A binder for this site has to satisfy a surface of mixed character. The target, an immunity protein of the YezG family from Oceanospirillales, offers one face of a helix, where acidic side chains stand beside small and polar ones, next to an edge of β-strand and a loop that carry exposed aromatic rings, a proline, a lysine and further acids. Greasy side chains, charged side chains and the polar backbone of the strand all compete for partners there. The binder is a nanobody, a single antibody domain that reaches its target mainly through three loops, CDR1, CDR2 and CDR3. All the structures described here are computer models, and the effects on binding were predicted from those modelled interfaces; nothing was measured.

The target's sequence is: MDKTIDEVYASIGQQIAGAIKDYWSEAWLFVEFFEDAANFKGEYDSDSERKHYEVPDDVFDDFDVLYEITTEGGSNRWNRAKFTLYPDGKFNIDFQWDQALADEIAANS

The starting nanobody's sequence is: QVQLQESGGGLVQAGGSLRLSCTTSGLIFLINVMSWFRQAPGEEREFVGAINLLLDRTDYADSVKGRFTISRDNAKNTFYLQMNSLKTEDTAVYYCAAERFKPTDDPDDPDYWGQGTQVTVSS

Folding the sequences together gives this model.
Amino acid sequence: MDKTIDEVYASIGQQIAGAIKDYWSEAWLFVEFFEDAANFKGEYDSDSERKHYEVPDDVFDDFDVLYEITTEGGSNRWNRAKFTLYPDGKFNIDFQWDQALADEIAANS
Amino acid sequence: QVQLQESGGGLVQAGGSLRLSCTTSGLIFLINVMSWFRQAPGEEREFVGAINLLLDRTDYADSVKGRFTISRDNAKNTFYLQMNSLKTEDTAVYYCAAERFKPTDDPDDPDYWGQGTQVTVSS
């Protein structure tokens, strides 16, 4: 059985929280997808200071699954995502299609 | 799906202690918060305490602080409510509940509930 989207979101949230060894009030994961690669950047706020965390490797696998789930049917492509996590376990996720990024990838392939 | 089952309720004298258990099964990976509630006859269900599994932090209602403690045994998928210095006003049906990871616009209410276990504190 394939993972559900809820299982994927829970895995992402757990890995973000586990990577932060500080007190934090809000955390983010920024994702850029290329054809066969991805960039991940992790940030969080602690006492009004913006800091970075090292994104765990297992997050790559989670976002591969998430991409398959969210684009099933072919019409909902994205190449950027922002996952926002709050300490109470609530989250938001925003997907974006960035045409400039897509054009840059196509020009260099 | 998550299933919750309480146990450990019973009759106890005031000043005594009792430990309730909440055994979890199913897709327990989805759960971010485990909590205890109670309901006395003719009253609304009230919050007793919770453990945030993401932060590993506990929180308690003022009426039970210092007397009740939540703990967990991950090997048994079980959460506990240790109730000390019990009072007659602690008499109620006790429920464990669970809240999954969820988007900010979903309701804050727990997503899963146990069936409840009766605790009766005699004077």
């Amino acid at each position: 059985m394939d993972k559900t989207i809820d299982e994927v979101y829970a895995s992402i949230g757990q890995q973000i929280a586990g990577a932060i060894k500080d007190y934090w009030s809000e955390a983010w994961l920024f994702v850029e997808f290329f054809e066969d690669a991805a960039n991940f950047k992790g940030e969080y706020d602690s006492d009004s200071e913006r800091k970075h965390y090292e994104v765990p490797d297992d997050v790559f696998d989670d976002f591969d699954v998430l991409y398959e789930i969210t684009t099933e049917g072919g019409s909902n492509r994205w190449n950027r995502a922002k996952f926002t996590l709050y300490p109470d376990g609530k989250f938001n996720i925003d997907f974006q299609w960035d045409q400039a990024l897509a054009d840059e990838i196509a020009a260099n392939s | 799906q998550v299933q919750l089952q309480e146990s450990g309720g019973g009759l106890v004298q005031a000043g005594g202690s009792l430990r309730l258990s909440c055994t979890t099964s199913g897709l327990i990976f989805l759960i971010n918060v485990m909590s205890w509630f109670r309901q006395a006859p003719g009253e609304e269900r009230e919050f007793v305490g919770a453990i945030n599994l993401l932060l590993d932090r506990t929180d308690y209602a003022d009426s039970v602080k210092g007397r009740f403690t939540i703990s967990r045994d991950n090997a048994k998928n079980t959460f506990y409510l240790q109730m000390n210095s019990l009072k007659t006003e602690d008499t109620a049906v006790y429920y464990c509940a669970a809240e999954r990871f969820k988007p900010t616009d979903d309701p804050d209410d727990p997503d899963y509930w146990g069936q409840g276990t009766q605790v009766t504190v005699s004077s």

Residues are numbered sequentially along each chain as shown, not by an antibody scheme. In the starting model, CDR1 lay against the target's helix: the binder's Phe29 packed on Ala10, Ser11 and Gln14, and its Leu30 on Asp6 and Glu7. From CDR2, Leu54 and Leu55 reached Ala17, Trp24 and Pro87 of the target. CDR3 ran along the strand. There the binder's Phe101 filled a space between helix and strand, Lys102 and Thr104 paired backbone to backbone with the target's Phe91, and Asp108 formed a salt bridge with its Lys90.

The first variant carried the mutation K102D in CDR3. Applied to the parent sequence, it was predicted to disfavor binding strongly, so the parent was kept. The binder's Lys102 had packed on the target's Lys90 while its backbone bonded to that of Phe91. With Asp102, the model no longer gave a dependable placement, so no new contacts can be read. An acid beside Lys90 might seem attractive, but this target is rich in acidic residues, and an added negative charge may have been unwelcome for that reason.

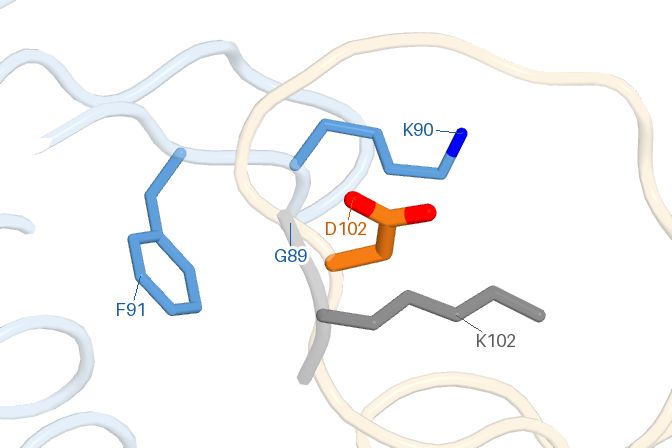
K102D, with the variant laid onto the earlier pose: the old lysine is gray, the new aspartate orange, and the target's Gly89, Lys90 and Phe91 blue. Only one of the repeated predictions is pictured each time, with dashes for its possible hydrogen bonds; some don't hold up in repeat predictions, and the text doesn't count them.

The second variant combined L30K in CDR1 with P103Q in CDR3. Together they were predicted to weaken binding to the target greatly, and the parent sequence was unchanged. The binder's Leu30 had packed on the target's Asp6 and Glu7, and its Pro103 on Phe91. Neither replacement could be placed reliably. Both mutations exchanged a nonpolar side chain for a polar one, which may have cost greasy contact, but the pair cannot show which change mattered more.

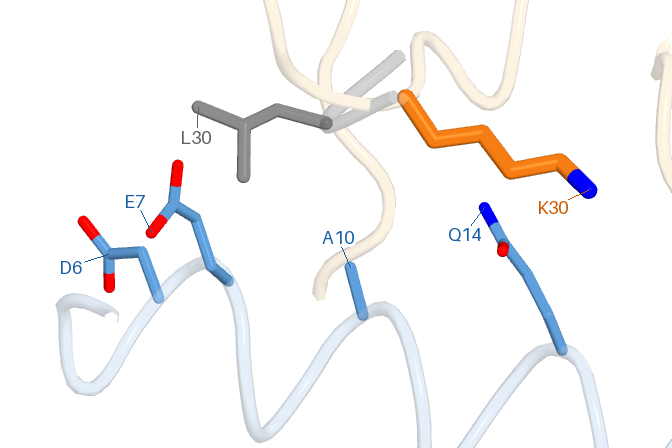
L30K, with the variant laid onto the earlier pose, near the target's Asp6, Glu7, Ala10 and Gln14.

The third variant paired F29L in CDR1 with D108Q in CDR3. The summary for F29L with D108Q was a predicted setback, plain in size, and the parent again stood. Phe29 had packed on the target's Ala10, Ser11 and Gln14, with a backbone hydrogen bond to Gln14, while the binder's Asp108 had held its salt bridge with Lys90. The modelled interface was too uncertain to show what replaced these contacts. Glutamine has no charge with which to keep a salt bridge, a likely contributor, although the two mutations were not separated.

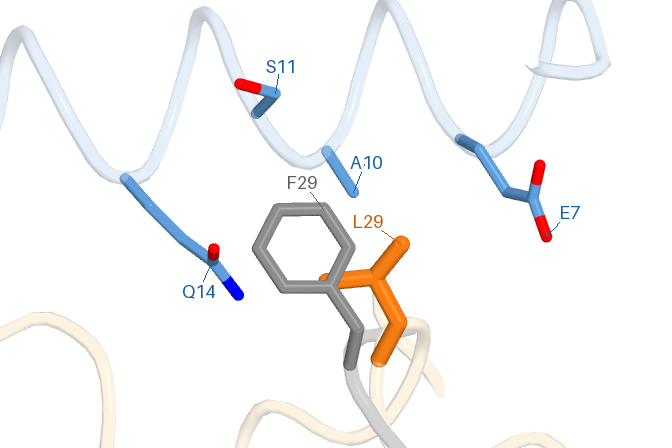
F29L beside the target's Glu7, Ala10, Ser11 and Gln14.

The next variant changed one CDR1 residue, by L30R. Applied to the parent sequence, this mutation was predicted to disfavor binding by a large margin, and it was not carried forward. Leu30 of the binder lay against the target's Asp6 and Glu7, so a positive charge might have been expected to find partners. Yet no trustworthy arrangement emerged for Arg30. A plausible inference is that opposite charge did not repay the loss of a compact, nonpolar side chain.

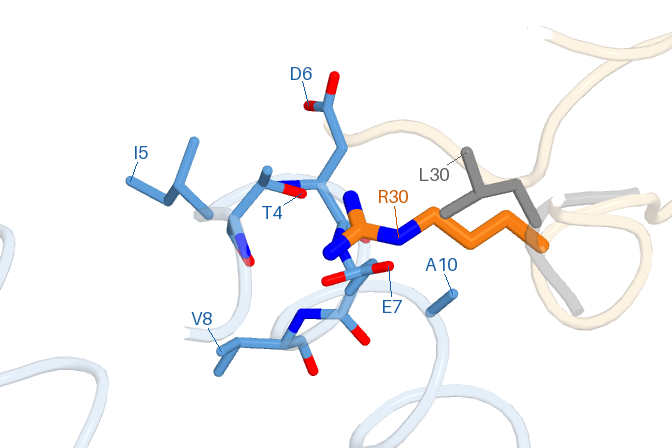
L30R, with the variant laid onto the earlier pose, near the target's Thr4, Ile5, Asp6, Glu7, Val8 and Ala10.

Attention then moved to the center of CDR3 with F101P. This mutation was predicted to weaken binding to the target, a plain rather than a large loss, and the parent sequence remained. The binder's Phe101 had packed on Ala10, Gly13 and Gln14 of the target's helix and on Gly89 of its strand. Proline's placement was left unsettled by the model. Being much smaller and not aromatic, it probably could not fill the space that the phenyl ring had occupied.

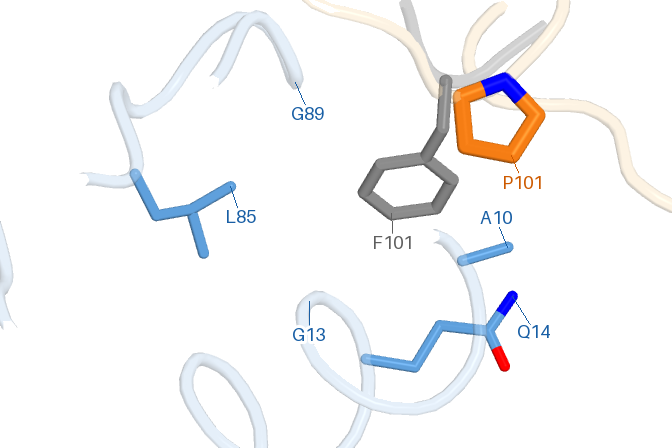
F101P, with the variant laid onto the earlier pose, near the target's Ala10, Gly13, Gln14, Leu85 and Gly89.

The same position was also given a polar side chain, by F101Q. The summary for F101Q was a large predicted setback, and the parent kept its phenylalanine. The lost contacts were the same ones, with the target's Ala10, Gly13, Gln14 and Gly89, and again the new residue's position was not resolved with confidence. Glutamine is longer than proline but polar, so it likely made a poor substitute for an aromatic ring packed between helix and strand.

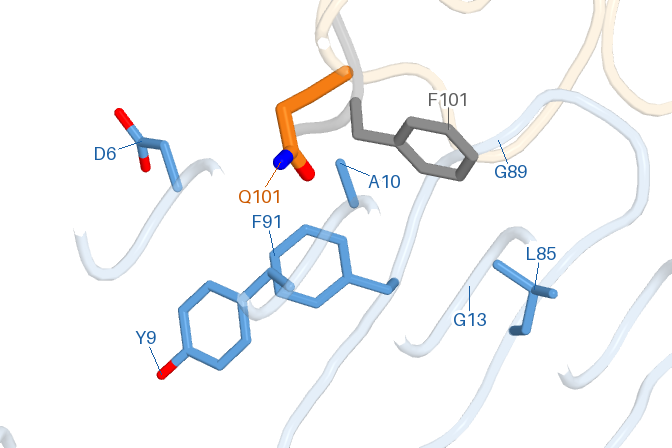
F101Q, with the variant laid onto the earlier pose, near the target's Asp6, Tyr9, Ala10, Gly13, Leu85, Gly89 and Phe91.

The following variant reversed a charge at the start of CDR3, by E99R. Applied to the parent sequence, the mutation was predicted to favor binding strongly, and it became part of the new parent. The binder's Glu99 had only come near the target's Lys90. Arg99 instead packed on the target's Asp88, formed a salt bridge with it and used its side chain to hydrogen-bond to that residue's backbone. In the same model, the binder's Asn32 lost its own hydrogen bond to the Asp88 backbone and packed on Gly89. The simplest inference is that a positive charge suited the acid at this spot better than a negative one.

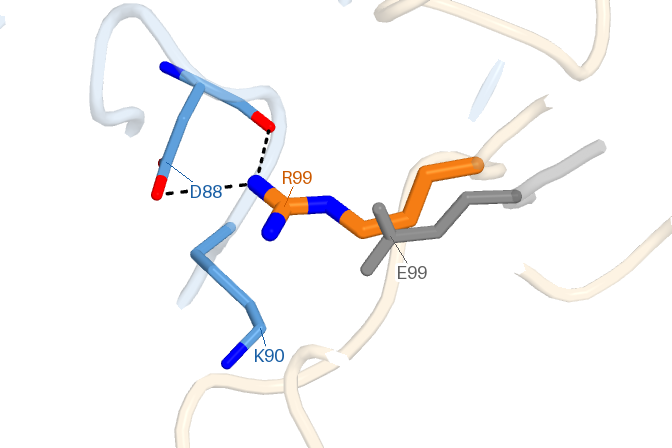
E99R beside the target's Asp88 and Lys90.

On that parent, two mutations were made together: N52S in CDR2 and T104A in CDR3. The pair was predicted to strengthen binding to the target, a plain gain, and both were carried forward. The side chain of Asn52 had hydrogen-bonded to the target's Pro87 backbone; Ser52 merely came close to Pro87 and Asp88. Thr104 had packed on the target's Tyr86, Lys90, Phe91 and Asn92, with a side-chain hydrogen bond to Asn92. Ala104 gave up those side-chain contacts but kept its backbone pairing with Phe91. Contacts were lost on balance, so they do not explain the gain, and the pair does not reveal which mutation produced it.

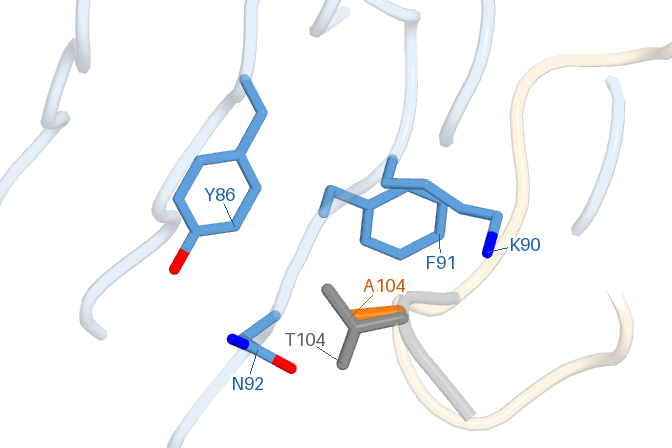
T104A beside the target's Tyr86, Lys90, Phe91 and Asn92.

The next variant removed a side chain from CDR1, by N32G. The summary for N32G was a predicted improvement of plain size, and glycine entered the parent sequence. By this stage the binder's Asn32 packed on the target's Gly89 but no longer hydrogen-bonded to Asp88. Gly32 lay close to both residues with little real contact, while the binder's Ser52 now packed on Asp88 and its Phe101 on Phe91. Perhaps a polar side chain without a hydrogen-bonding partner was better removed from this crowded spot.

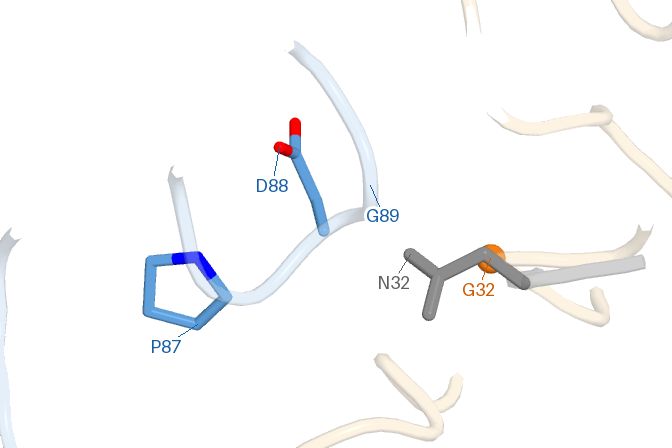
N32G beside the target's Pro87, Asp88 and Gly89.

The same CDR1 position was then given a long, charged side chain, by G32K. Applied to the parent sequence, this mutation was predicted to disfavor binding strongly, and glycine was retained. Lys32 packed on the target's Gly89, but contacts elsewhere disappeared: Phe29's backbone hydrogen bond to Gln14, Leu54's packing on Trp24 and Phe101's packing on Gln14. Size is the likeliest reason, since a bulky residue here may have pushed the neighboring loops away from their partners.

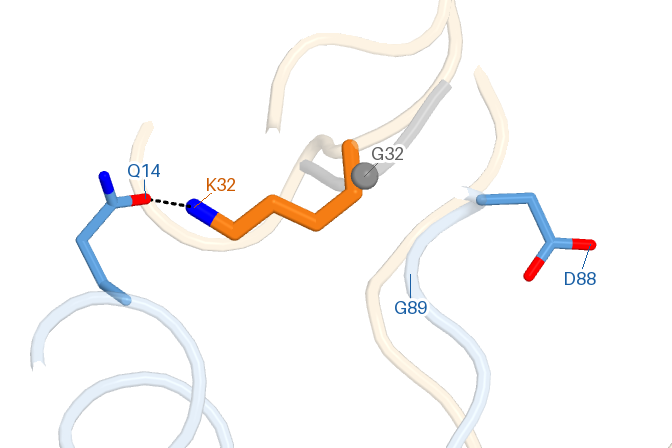
G32K beside the target's Gln14, Asp88 and Gly89.

A much smaller step followed at that position, G32A. It was predicted to strengthen binding to the target, again by a plain margin, and alanine replaced glycine in the parent. Like Gly32, Ala32 came near the target's Asp88 and Gly89 without packing firmly. The binder's Ser52 lost its packing on Asp88, and its Asp108 came close to that same acid, an unfavorable pairing of like charges. The contacts therefore do not account for the gain; a small nonpolar side chain may simply suit this tight place.

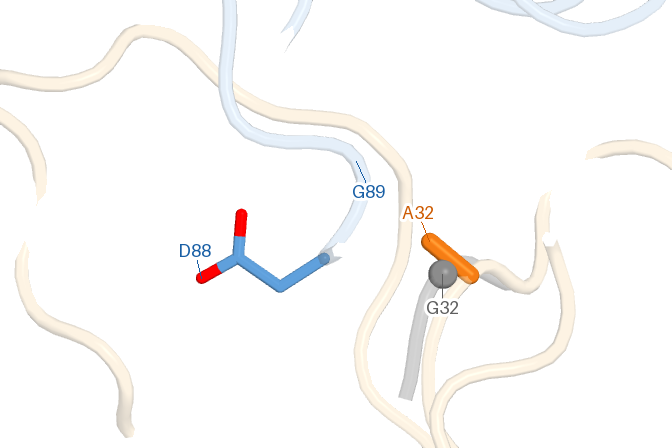
G32A beside the target's Asp88 and Gly89.

The next variant lay at the edge of the interface, in CDR2: R57M. The summary for R57M was a predicted neutral change, and the parent sequence kept its arginine. Arg57 of the binder had only approached the target's Tyr23, and Met57 only approached Pro87. With so little contact before or after, there was probably little binding to gain or lose through this side chain.

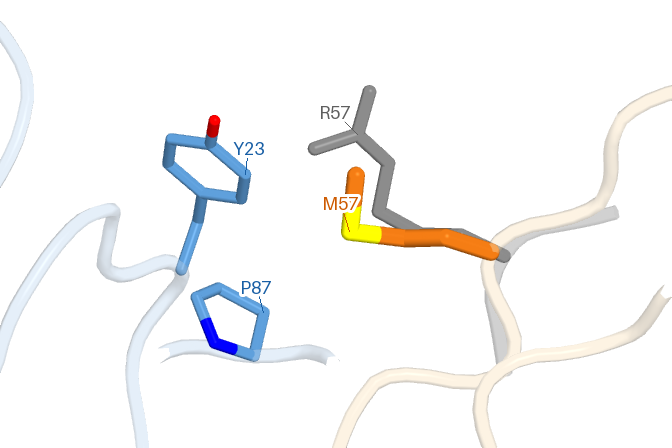
R57M beside the target's Tyr23 and Pro87.

Another variant restored an earlier CDR2 residue, by S52N. Applied to the parent sequence, the mutation was predicted to be binding-neutral, and serine stayed. Asn52 regained the side-chain hydrogen bond to the target's Pro87 backbone, whereas the binder's Leu54 lost its packing on Leu85. The two effects may have offset each other. This result also suggests that N52S contributed little to the earlier paired gain, although the surrounding sequence had changed since then.

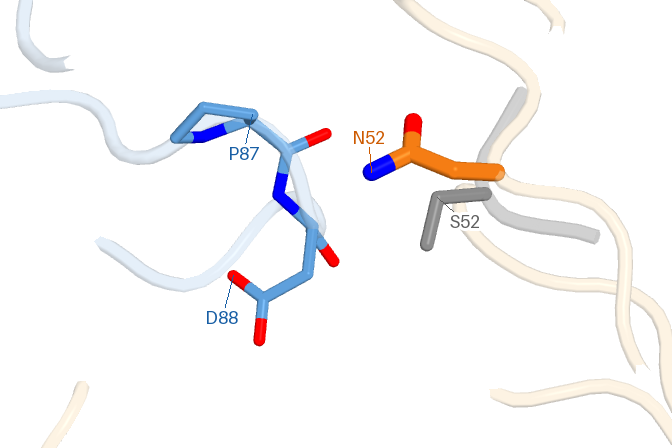
S52N beside the target's Pro87 and Asp88.

Position 57 was varied once more, by R57V. This mutation was predicted to leave binding to the target essentially unchanged, and it was not adopted. The parent's Arg57 merely neared the target's Tyr23, and Val57 made no steady contact at all. A shorter nonpolar side chain thus gave the same result as methionine, as might be expected of a residue that does little at the interface.

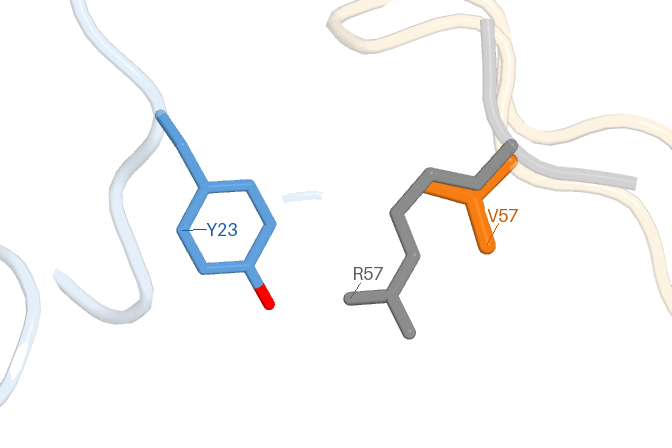
R57V beside the target's Tyr23.

CDR3 was revisited with K102T. The summary for K102T was a predicted neutral change, so lysine remained in the parent sequence. Thr102 kept the backbone hydrogen bonds to the target's Gly89 and Phe91 and still packed on Lys90. Elsewhere, the binder's Arg100 gained a salt bridge with Asp6, while its Arg99 came close to Lys90, a like charge. The preserved backbone pairing is the likeliest reason that the loss of lysine's charge went almost unnoticed.

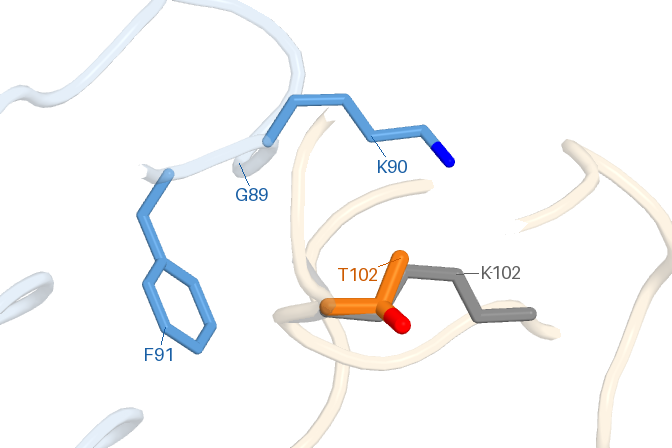
K102T beside the target's Gly89, Lys90 and Phe91.

The following variant put a larger, aromatic side chain in CDR1, by L30F. Applied to the parent sequence, it was predicted to disfavor binding, a plain setback, and leucine was kept. The parent's Leu30 packed on the target's Glu7; Phe30 reached Asp6, Glu7 and Ala10. The neighboring Phe29 shifted from Glu7 toward Ser11 and Gln14. The contact list grew, so it does not explain the loss, though the bulkier ring may have fitted less comfortably beside Phe29.

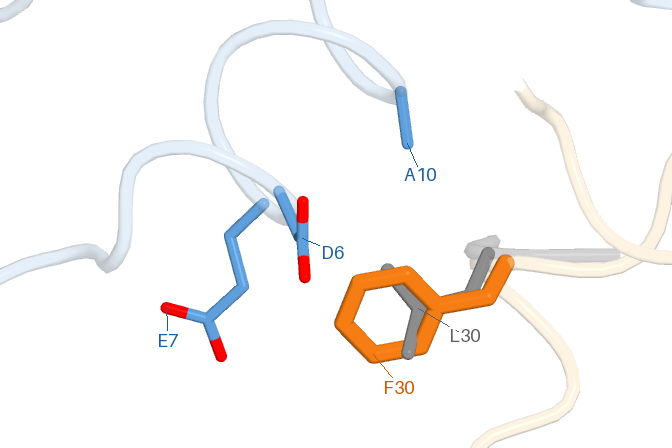
L30F beside the target's Asp6, Glu7 and Ala10.

The last variant replaced that neighboring aromatic residue, by F29S. It was predicted to leave binding to the target about the same, and the parent sequence was not altered. Phe29 had packed on the target's Glu7 and Ala10. Ser29 lost that packing but kept the backbone hydrogen bond to Gln14, and the binder's Leu30 gained contact with Asp6. The retained bond and the new contact may have compensated for the missing ring.

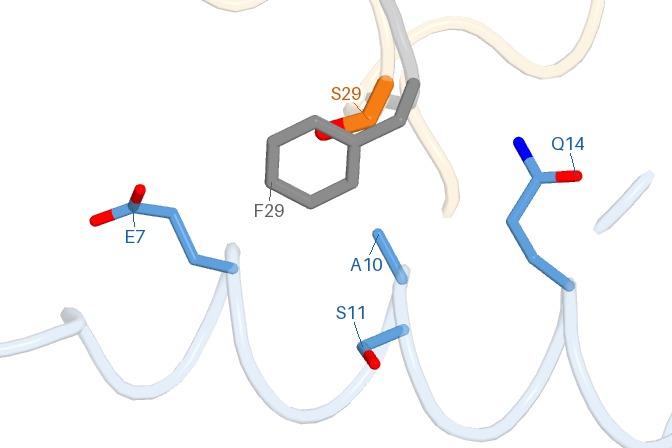
F29S beside the target's Glu7, Ala10, Ser11 and Gln14.

The best design overall was therefore the parent that stood at the end, carrying E99R, N52S, T104A and N32A relative to the start. It was predicted to bind far better than the starting nanobody, through a confidently modelled interface, but whether it binds in reality is unknown.

The final design's sequence is: QVQLQESGGGLVQAGGSLRLSCTTSGLIFLIAVMSWFRQAPGEEREFVGAISLLLDRTDYADSVKGRFTISRDNAKNTFYLQMNSLKTEDTAVYYCAARRFKPADDPDDPDYWGQGTQVTVSS

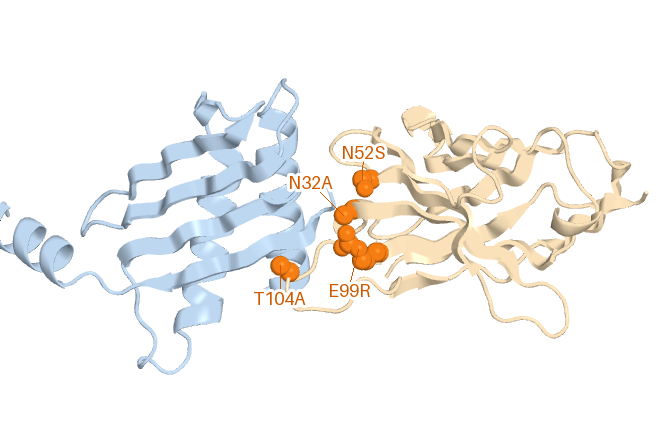
The whole final complex, with the target pale blue, the binder pale orange, and the side chains that differ from the start, at positions 32, 52, 99 and 104, shown as orange spheres.

What the predictions favor at this target is a greasy core, a well-placed positive charge and small residues where space is short. At binder position 101, they favor an aromatic ring between helix and strand, with proline and glutamine both poorer. At position 30, they favor leucine: arginine was much worse and phenylalanine worse, while lysine failed only in company with another mutation. At position 99, they favor arginine, which can pair with the target's Asp88. Position 32 calls for a small side chain, with alanine ahead of glycine and lysine to be avoided.

Along the strand, the backbone pairing of the binder's residues 102 and 104 with the target seems worth preserving. Position 102 tolerates lysine or threonine but not aspartate. Alanine is acceptable at 104, though its own contribution was never isolated. An acid at 108 keeps a salt bridge with the target's Lys90, and its loss is a suspected weakness rather than a proven one, because D108Q was tested only alongside F29L. Positions 29, 52 and 57 appear more forgiving: serine at 29, asparagine at 52, and methionine or valine at 57 changed little. Leu54 and Leu55 pack on the target's loop and strand in the final model and are sensible to keep, but no variant tested them.